The target is a DNA helicase from Bacillaceae, possibly a single domain of it: MTNKIPRKTLKRIEEDIENNNLGKARDRLHGLIFTYPNELHLRKKLGDIYYTLQYPEMAGRYWYLEEHKVKL

The starting binder is a nanobody, numbered sequentially along its chain: QVQLVESGGGLVQAGGSLRLSCAASGFIDPLDRLGWYRQAPGKEREFVAAISSISGRTYYADSVKGRFTISRDNAKNTVYLQMNSLKPEDTAVYYCAVIRGILGLGPSSADYWGQGTQVTVSS

Modelled complex:
Amino acid sequence: MTNKIPRKTLKRIEEDIENNNLGKARDRLHGLIFTYPNELHLRKKLGDIYYTLQYPEMAGRYWYLEEHKVKL
Amino acid sequence: QVQLVESGGGLVQAGGSLRLSCAASGFIDPLDRLGWYRQAPGKEREFVAAISSISGRTYYADSVKGRFTISRDNAKNTVYLQMNSLKPEDTAVYYCAVIRGILGLGPSSADYWGQGTQVTVSS
């Protein structure tokens, strides 16, 4: 559940995205998914970032993991 | 699943004001933005305003800067659009949406559209 993720960490990701620092946002989301593997919306967001970075295979992998609720 | 319900539309004379509300229910990813779009008859749906969920940073279409103000009440899970100095060209159906796109604010970046609320500005 998103209420378990520290708000300060989410704010840093939001700021990275807003400032077009998508590589930093990507790296932070990888760490969050490791810590909160059941927060599926993080997988979708990471996929969206990979797609924006023009890595469609990685985007597809994380969209698949979200859509099919794959246990990590 | 997200449900968005717009309200506050109506008929108003040019120069007048309206305040739109968008009540959200269900889960909204805190990394998504919330926004307002509008569609006039015969035209494409266009971006009006957006607000970032955590920082509260606001974004406006050039056509509404200085006249419209987007705000959010996190306790009520509600987004507002204060529309001042209304013009006949502001006449449209106004939609609330979740902006899931990373960089874009256009309609293709938005999802979970509400049903819309009509705003009619008479001259």
């Amino acid at each position: 559940m998103t209420n378990k993720i520290p708000r300060k960490t989410l704010k840093r990701i939001e700021e990275d995205i807003e400032n077009n620092n998508l590589g930093k946002a990507r790296d932070r989301l990888h760490g969050l998914i490791f810590t909160y593997p059941n927060e599926l919306h993080l997988r979708k967001k990471l996929g969206d970032i990979y797609y924006t970075l023009q890595y469609p295979e990685m985007a597809g992998r994380y969209w698949y993991l979200e859509e099919h609720k794959v246990k990590l | 699943q997200v449900q968005l319900v717009e309200s506050g539309g109506g008929l108003v004379q040019a120069g007048g004001s309206l305040r739109l509300s968008c009540a959200a229910s269900g889960f909204i990813d805190p990394l998504d933005r919330l926004g307002w779009y509008r569609q006039a008859p015969g035209k494409e749906r266009e971006f009006v305003a957006a607000i970032s969920s955590i920082s509260g940073r606001t974004y406006y279409a050039d056509s509404v800067k200085g006249r419209f103000t987007i705000s959010r009440d996190n306790a009520k899970n509600t987004v507002y659009l204060q529309m001042n100095s209304l013009k006949p060209e502001d006449t449209a159906v106004y939609y609330c949406a979740v902006i899931r796109g990373i960089l874009g604010l256009g309609p293709s970046s938005a999802d979970y559209w509400g049903q819309g609320t009509q705003v009619t500005v008479s001259s």

Nothing here is measured in a lab: every structure is computed, and every outcome is a prediction drawn from the modelled interface.

Problem. What is tyrosine in place of the binder's Arg57, in CDR2, likely to do to binding?

Solution. Likely diminish it. Arg57 lies against the target's Glu18 and forms a salt bridge with it. Tyrosine rests on Glu15 and Glu18 but has no charge to offer them, and the hydrogen bond from the binder's Ser52 to Glu18 also disappears. Extra packing seems a poor trade for polar pairing on this acidic patch. The starting design remains the reference, against which mutants are compared.

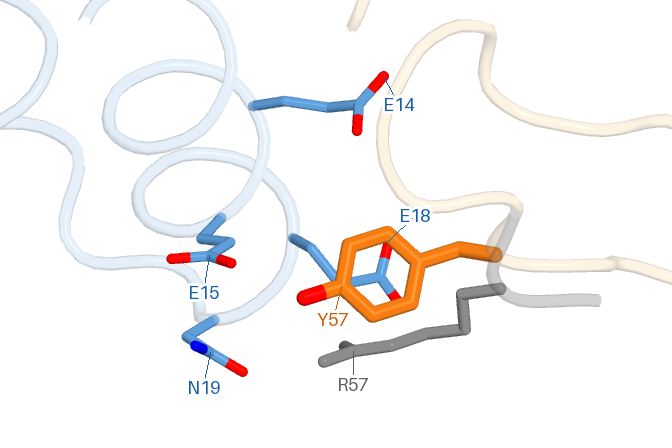
Tyrosine (orange) in place of Arg57 (gray), with the target's Glu14, Glu15, Glu18 and Asn19 in blue. Dashes in these pictures mark polar contacts in a single prediction; the description keeps to bonds found in a majority of the models.

Problem. Does the mutant with proline in place of the binder's Leu31, in CDR1, represent an improvement in binding?

Solution. No, a large predicted regression. Leu31 packs against the target's Leu10, Ile13, Glu14 and Lys45. Proline keeps no stable contact, the binder shifts its pose, and its Asp29 ends up near the target's like-charged Glu39. Proline is shorter and constrains the backbone, so it probably cannot reach the greasy surface that leucine covers.

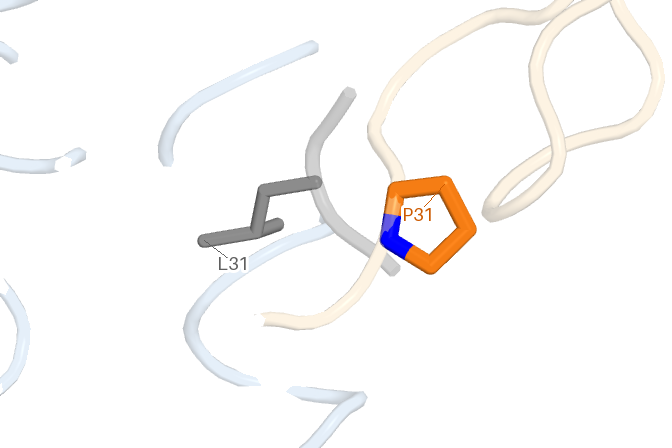
Proline in place of Leu31, with the old binder laid onto the new pose and no target residue near enough to draw.

Problem. Describe the predicted binding consequence of valine in place of the binder's Leu103, in CDR3.

Solution. Improvement. Leucine packs against the target's Thr52, whereas the shorter valine only grazes it. The contacts do not explain the gain, though a compact, branched side chain may suit the loop's shape. This mutant becomes the reference, and Val103 is carried forward.

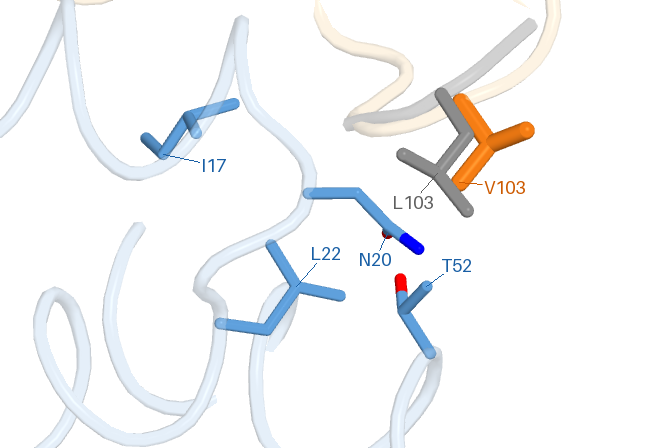
Valine in place of Leu103, with the target's Ile17, Asn20, Leu22 and Thr52.

Problem. What is glutamine in place of the binder's Ile54, in CDR2, likely to do to binding?

Solution. Likely diminish it greatly. In the reference, Ile54 lies across the target's Arg7, Leu10, Lys11 and Glu14, with a backbone hydrogen bond to Glu14. Glutamine keeps all of this except the contact with Arg7. So small a change in contacts suggests that their chemistry matters: leucine and the carbon stems of charged residues make an oily surface, better matched by isoleucine than by a polar amide.

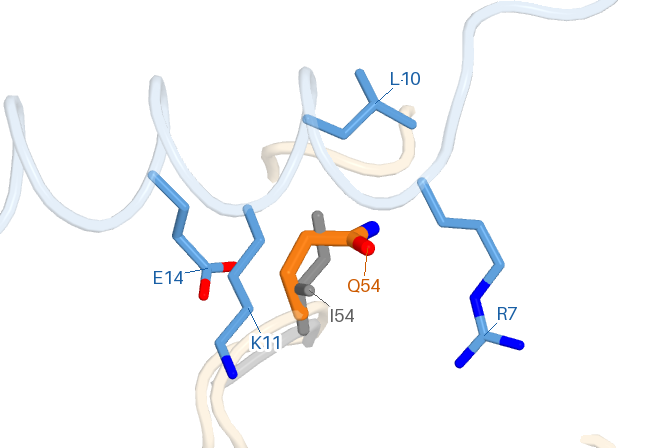
Glutamine in place of Ile54, with the target's Arg7, Leu10, Lys11 and Glu14.

Problem. Is binding expected to improve with tyrosine in place of the binder's Leu31?

Solution. No, it is expected to regress sharply. Leucine fits among the target's Leu10, Ile13, Glu14 and Lys45, but the tyrosine mutant cannot be placed on the target with confidence, so it has no trustworthy contacts to compare. A plausible reading is that the rigid ring and its hydroxyl do not fit the space.

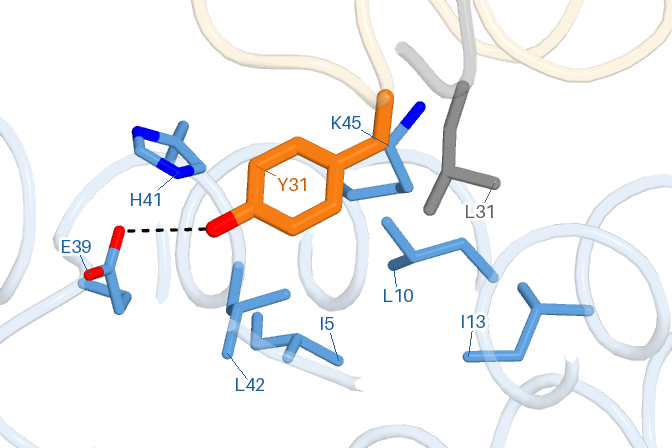
Tyrosine in place of Leu31, with target residues including Leu10, Ile13, His41 and Lys45.

Problem. Give a one-word prediction for binding with glycine in place of the binder's Pro30, in CDR1.

Solution. Decline, and a steep one. Proline packs against the target's Leu10, which glycine hardly reaches. The binder's Leu31 also loses touch with the target's Glu14, and its Ser53 loses a backbone hydrogen bond to that residue. Proline probably both supplies a nonpolar contact and stiffens the loop that presents Leu31, while flexible glycine does neither.

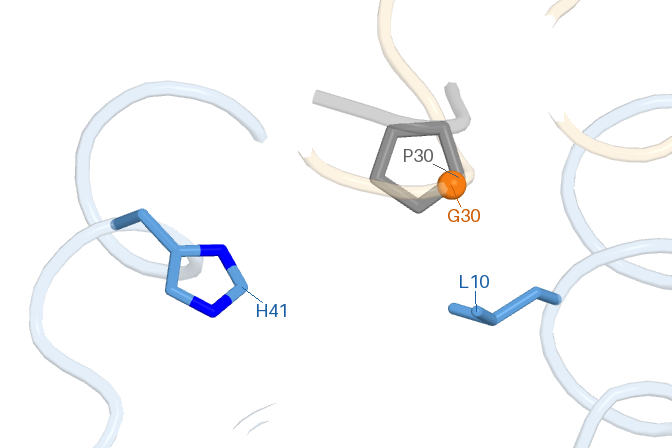
Glycine in place of Pro30, with the target's Leu10 and His41.

Problem. What is tyrosine in place of the binder's Arg33, in CDR1, likely to do to binding?

Solution. Likely diminish it greatly. Arg33 has no lasting contact with the target, and tyrosine merely brushes Glu14 and Glu18. Yet CDR2 rearranges its bonds: the binder's Ser53 and Ile54 lose their backbone hydrogen bonds to the target's Glu14, and Ser52 switches from Glu18 to Glu14. Arginine may support the neighbouring loop or provide helpful charge near the glutamates without touching them.

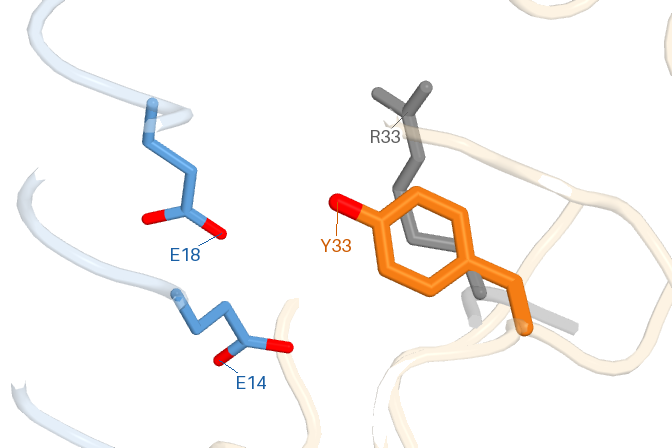
Tyrosine in place of Arg33, with the target's Glu14 and Glu18.

Problem. Does the mutant with glycine in place of the binder's Arg57 represent an improvement in binding?

Solution. No, a predicted regression. In the current reference, Arg57 makes only glancing contact with the target's Glu18 and Asn19, and glycine makes no steady contact at all. Both tyrosine and glycine remove a positive charge here, which suggests that the charge helps near Glu18 even when a salt bridge is not firmly formed.

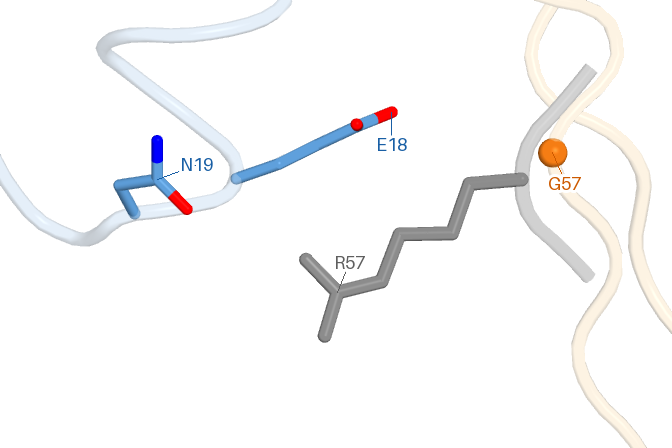
Glycine in place of Arg57, with the target's Glu18 and Asn19.

Problem. Describe the predicted binding consequence of tyrosine in place of the binder's Asp32, in CDR1.

Solution. Decline, by a wide margin. Asp32 forms a salt bridge with the target's Lys45. Tyrosine gives that up and only skims Glu14, while the binder's Asp29 loses its hydrogen bond to the target's His41. A new backbone hydrogen bond from the binder's Leu31 to Lys45 apparently cannot stand in for the charge pair.

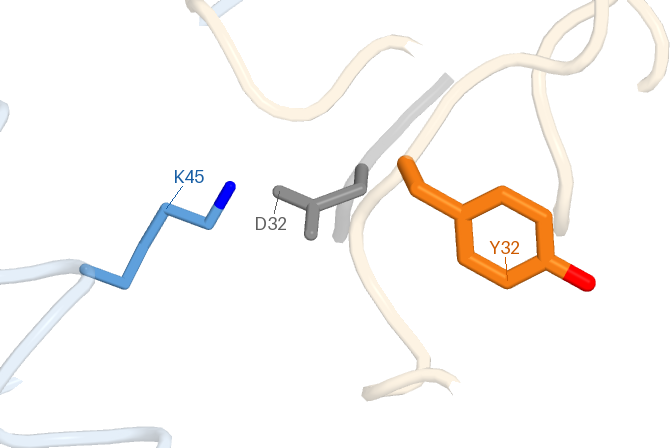
Tyrosine in place of Asp32, with the target's Lys45.

Problem. What is phenylalanine in place of the binder's Leu31 likely to do to binding?

Solution. Likely diminish it greatly. Phenylalanine keeps leucine's contacts with the target's Leu10, Ile13, Glu14 and Lys45, and reaches Ile17 too. Its neighbours fare less well: the binder's Asp29 lets go of the target's His41, and Pro30 trades Leu10 for His41. The larger ring seems to push CDR1 out of position. Together with proline and tyrosine, this suggests that shape matters here as much as hydrophobicity.

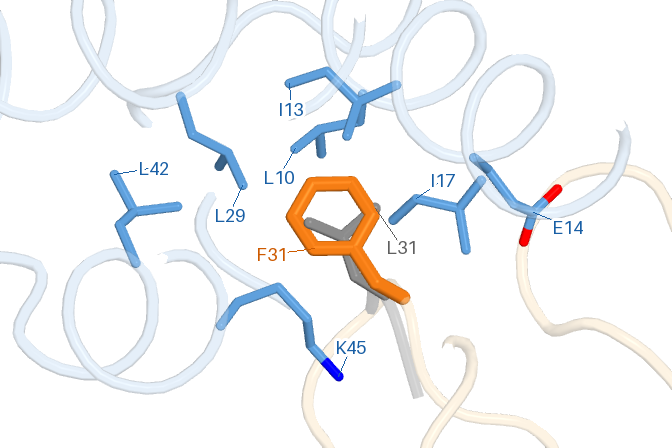
Phenylalanine in place of Leu31, with target residues including Leu10, Ile13, Glu14, Ile17 and Lys45.

Problem. Is binding expected to improve with tyrosine in place of the binder's Ser55, in CDR2?

Solution. No, a large regression is expected. Ser55 hydrogen-bonds to the target's Glu14 through both backbone and side chain. Tyrosine keeps the backbone bond and packs against Lys11 and Glu15, but the side-chain bond is gone. Serine's hydroxyl sits close to the backbone, which probably lets the two grip the same carboxylate, whereas tyrosine's is too far out.

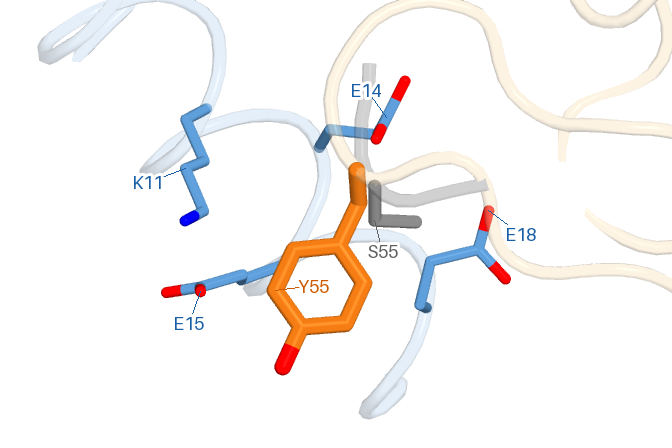
Tyrosine in place of Ser55, with the target's Lys11, Glu14, Glu15 and Glu18.

Problem. Give a one-word prediction for binding with tyrosine in place of the binder's Phe27, in CDR1.

Solution. Decline. Phenylalanine packs against the target's His41, and tyrosine keeps that packing while adding a hydrogen bond to it. The contacts leave the loss unexplained. In general, a new hydrogen bond need not help, since a hydroxyl must give up water to make it.

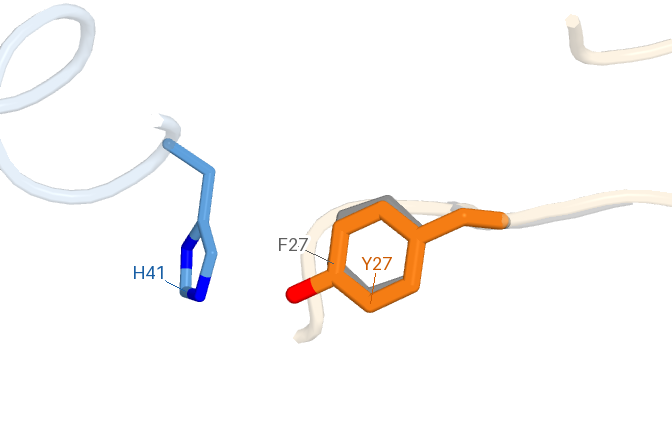
Tyrosine in place of Phe27, with the target's His41.

Problem. What is arginine in place of the binder's Ser52, in CDR2, likely to do to binding?

Solution. Likely enhance it. Serine hydrogen-bonds to the target's Glu18, whereas arginine forms a salt bridge with it and lies along Glu14. The binder's Arg57 also gains a salt bridge to Glu18. A long, positive side chain appears to suit these glutamates well enough to outweigh losing the binder's Ser53 backbone bond to Glu14 and its Asp29 packing against the target's His41. This mutant, carrying Arg52 and Val103, becomes the reference.

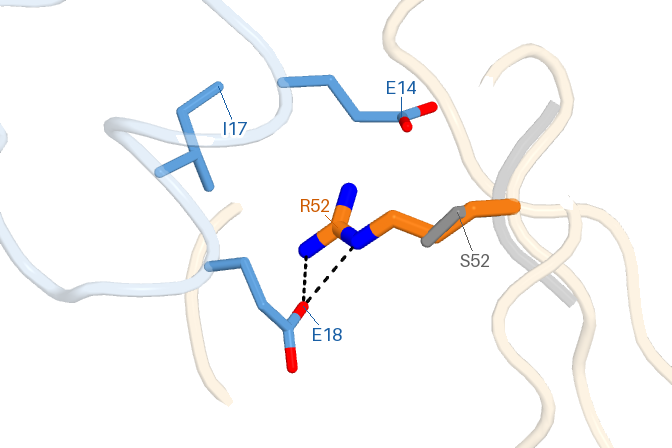
Arginine in place of Ser52, with the target's Glu14, Ile17 and Glu18.

Problem. With Arg52 now present, does tyrosine in place of the binder's Leu31 represent an improvement in binding?

Solution. No, again a large predicted regression. Leucine still packs against the target's Leu10, Ile13, Glu14 and Lys45, and tyrosine again leaves the binder without a reliable pose. The added salt bridges in CDR2 apparently cannot make up for a poor fit in CDR1.

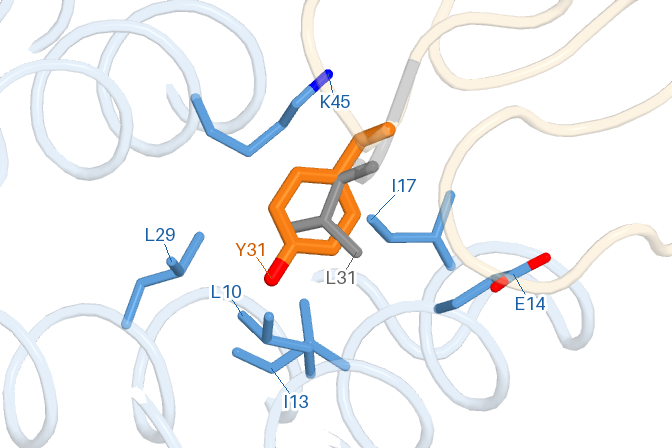
Tyrosine in place of Leu31, with target residues including Leu10, Ile13, Glu14, Ile17 and Lys45.

Problem. Describe the predicted binding consequence of alanine in place of the binder's Arg52.

Solution. Decline. Alanine still touches the target's Glu14, but the salt bridge to Glu18 goes, as does the one from the binder's Arg57. The Ser53 and Asp29 contacts that the binder lost on gaining arginine return, yet do not compensate. With both serine and alanine behind arginine, charge and reach are the likely advantage.

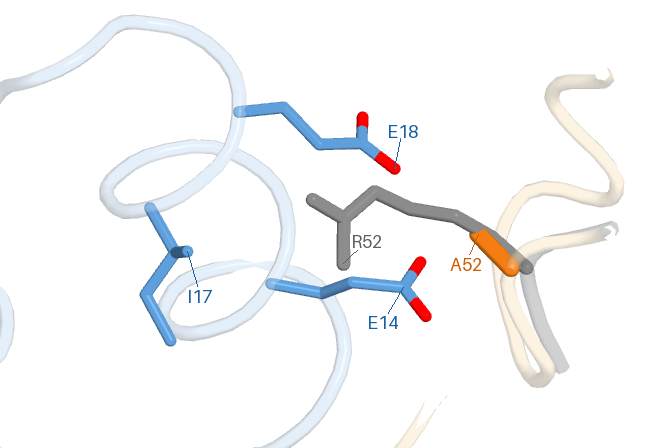
Alanine in place of Arg52, with the target's Glu14, Ile17 and Glu18.

Problem. What is aspartate in place of the binder's Ser55 likely to do to binding?

Solution. Likely diminish it greatly. Serine's backbone and hydroxyl both bond to the target's Glu14, while the aspartate mutant yields no dependable pose. Aspartate would presumably set a negative charge against that glutamate. Like tyrosine, it lacks the short hydrogen-bond donor that this spot seems to need.

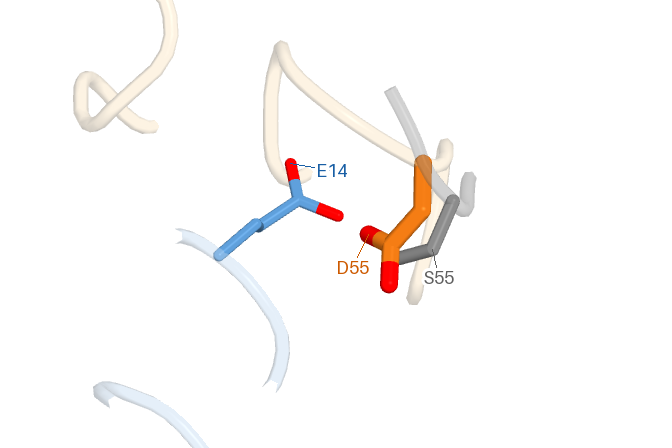
Aspartate in place of Ser55, laid onto the earlier design's pose, with the target's Glu14.

The best design overall has valine in place of Leu103 and arginine in place of Ser52. It is predicted to bind better than the starting design, and its interface is modelled with confidence.

Its sequence is: QVQLVESGGGLVQAGGSLRLSCAASGFIDPLDRLGWYRQAPGKEREFVAAIRSISGRTYYADSVKGRFTISRDNAKNTVYLQMNSLKPEDTAVYYCAVIRGIVGLGPSSADYWGQGTQVTVSS

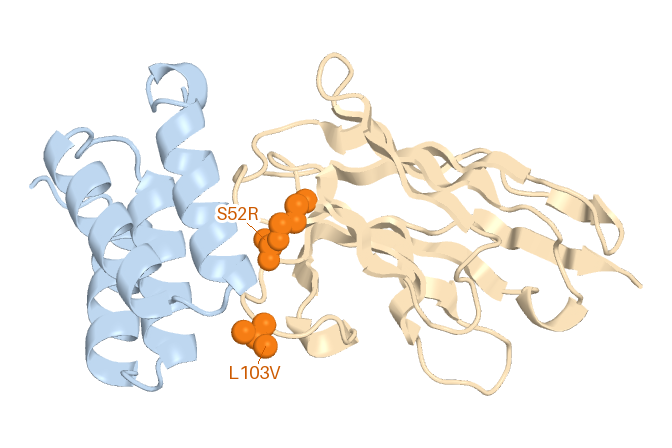
The whole final complex, with the target in pale blue, the binder in pale orange and the side chains that differ from the start as orange spheres.

Against this helical surface, the predictions favor closely fitted nonpolar side chains flanked by matched charges. The binder's Pro30, Leu31 and Ile54 cover the patch around the target's Leu10, with leucine preferred at 31 over proline and both aromatics tried. The target's Glu14 is best met by the binder's small Ser55 and the CDR2 backbone, its Glu18 by arginines at 52 and 57, and its Lys45 by Asp32. Phenylalanine is favored at binder position 27 beside the target's His41, and arginine at 33 despite its lack of steady contact. In CDR3, valine is preferred to leucine at 103. The binder's Ile102 packs around the target's Leu22 and Ile49, and its Arg100 pairs with Asp48, though neither position is varied here.

The predictions argue against loosening CDR1 with glycine, making position 54 polar, placing an acid beside the target's Glu14, or giving up a salt bridge. They also disfavor every aromatic replacement tried, even those that add contacts.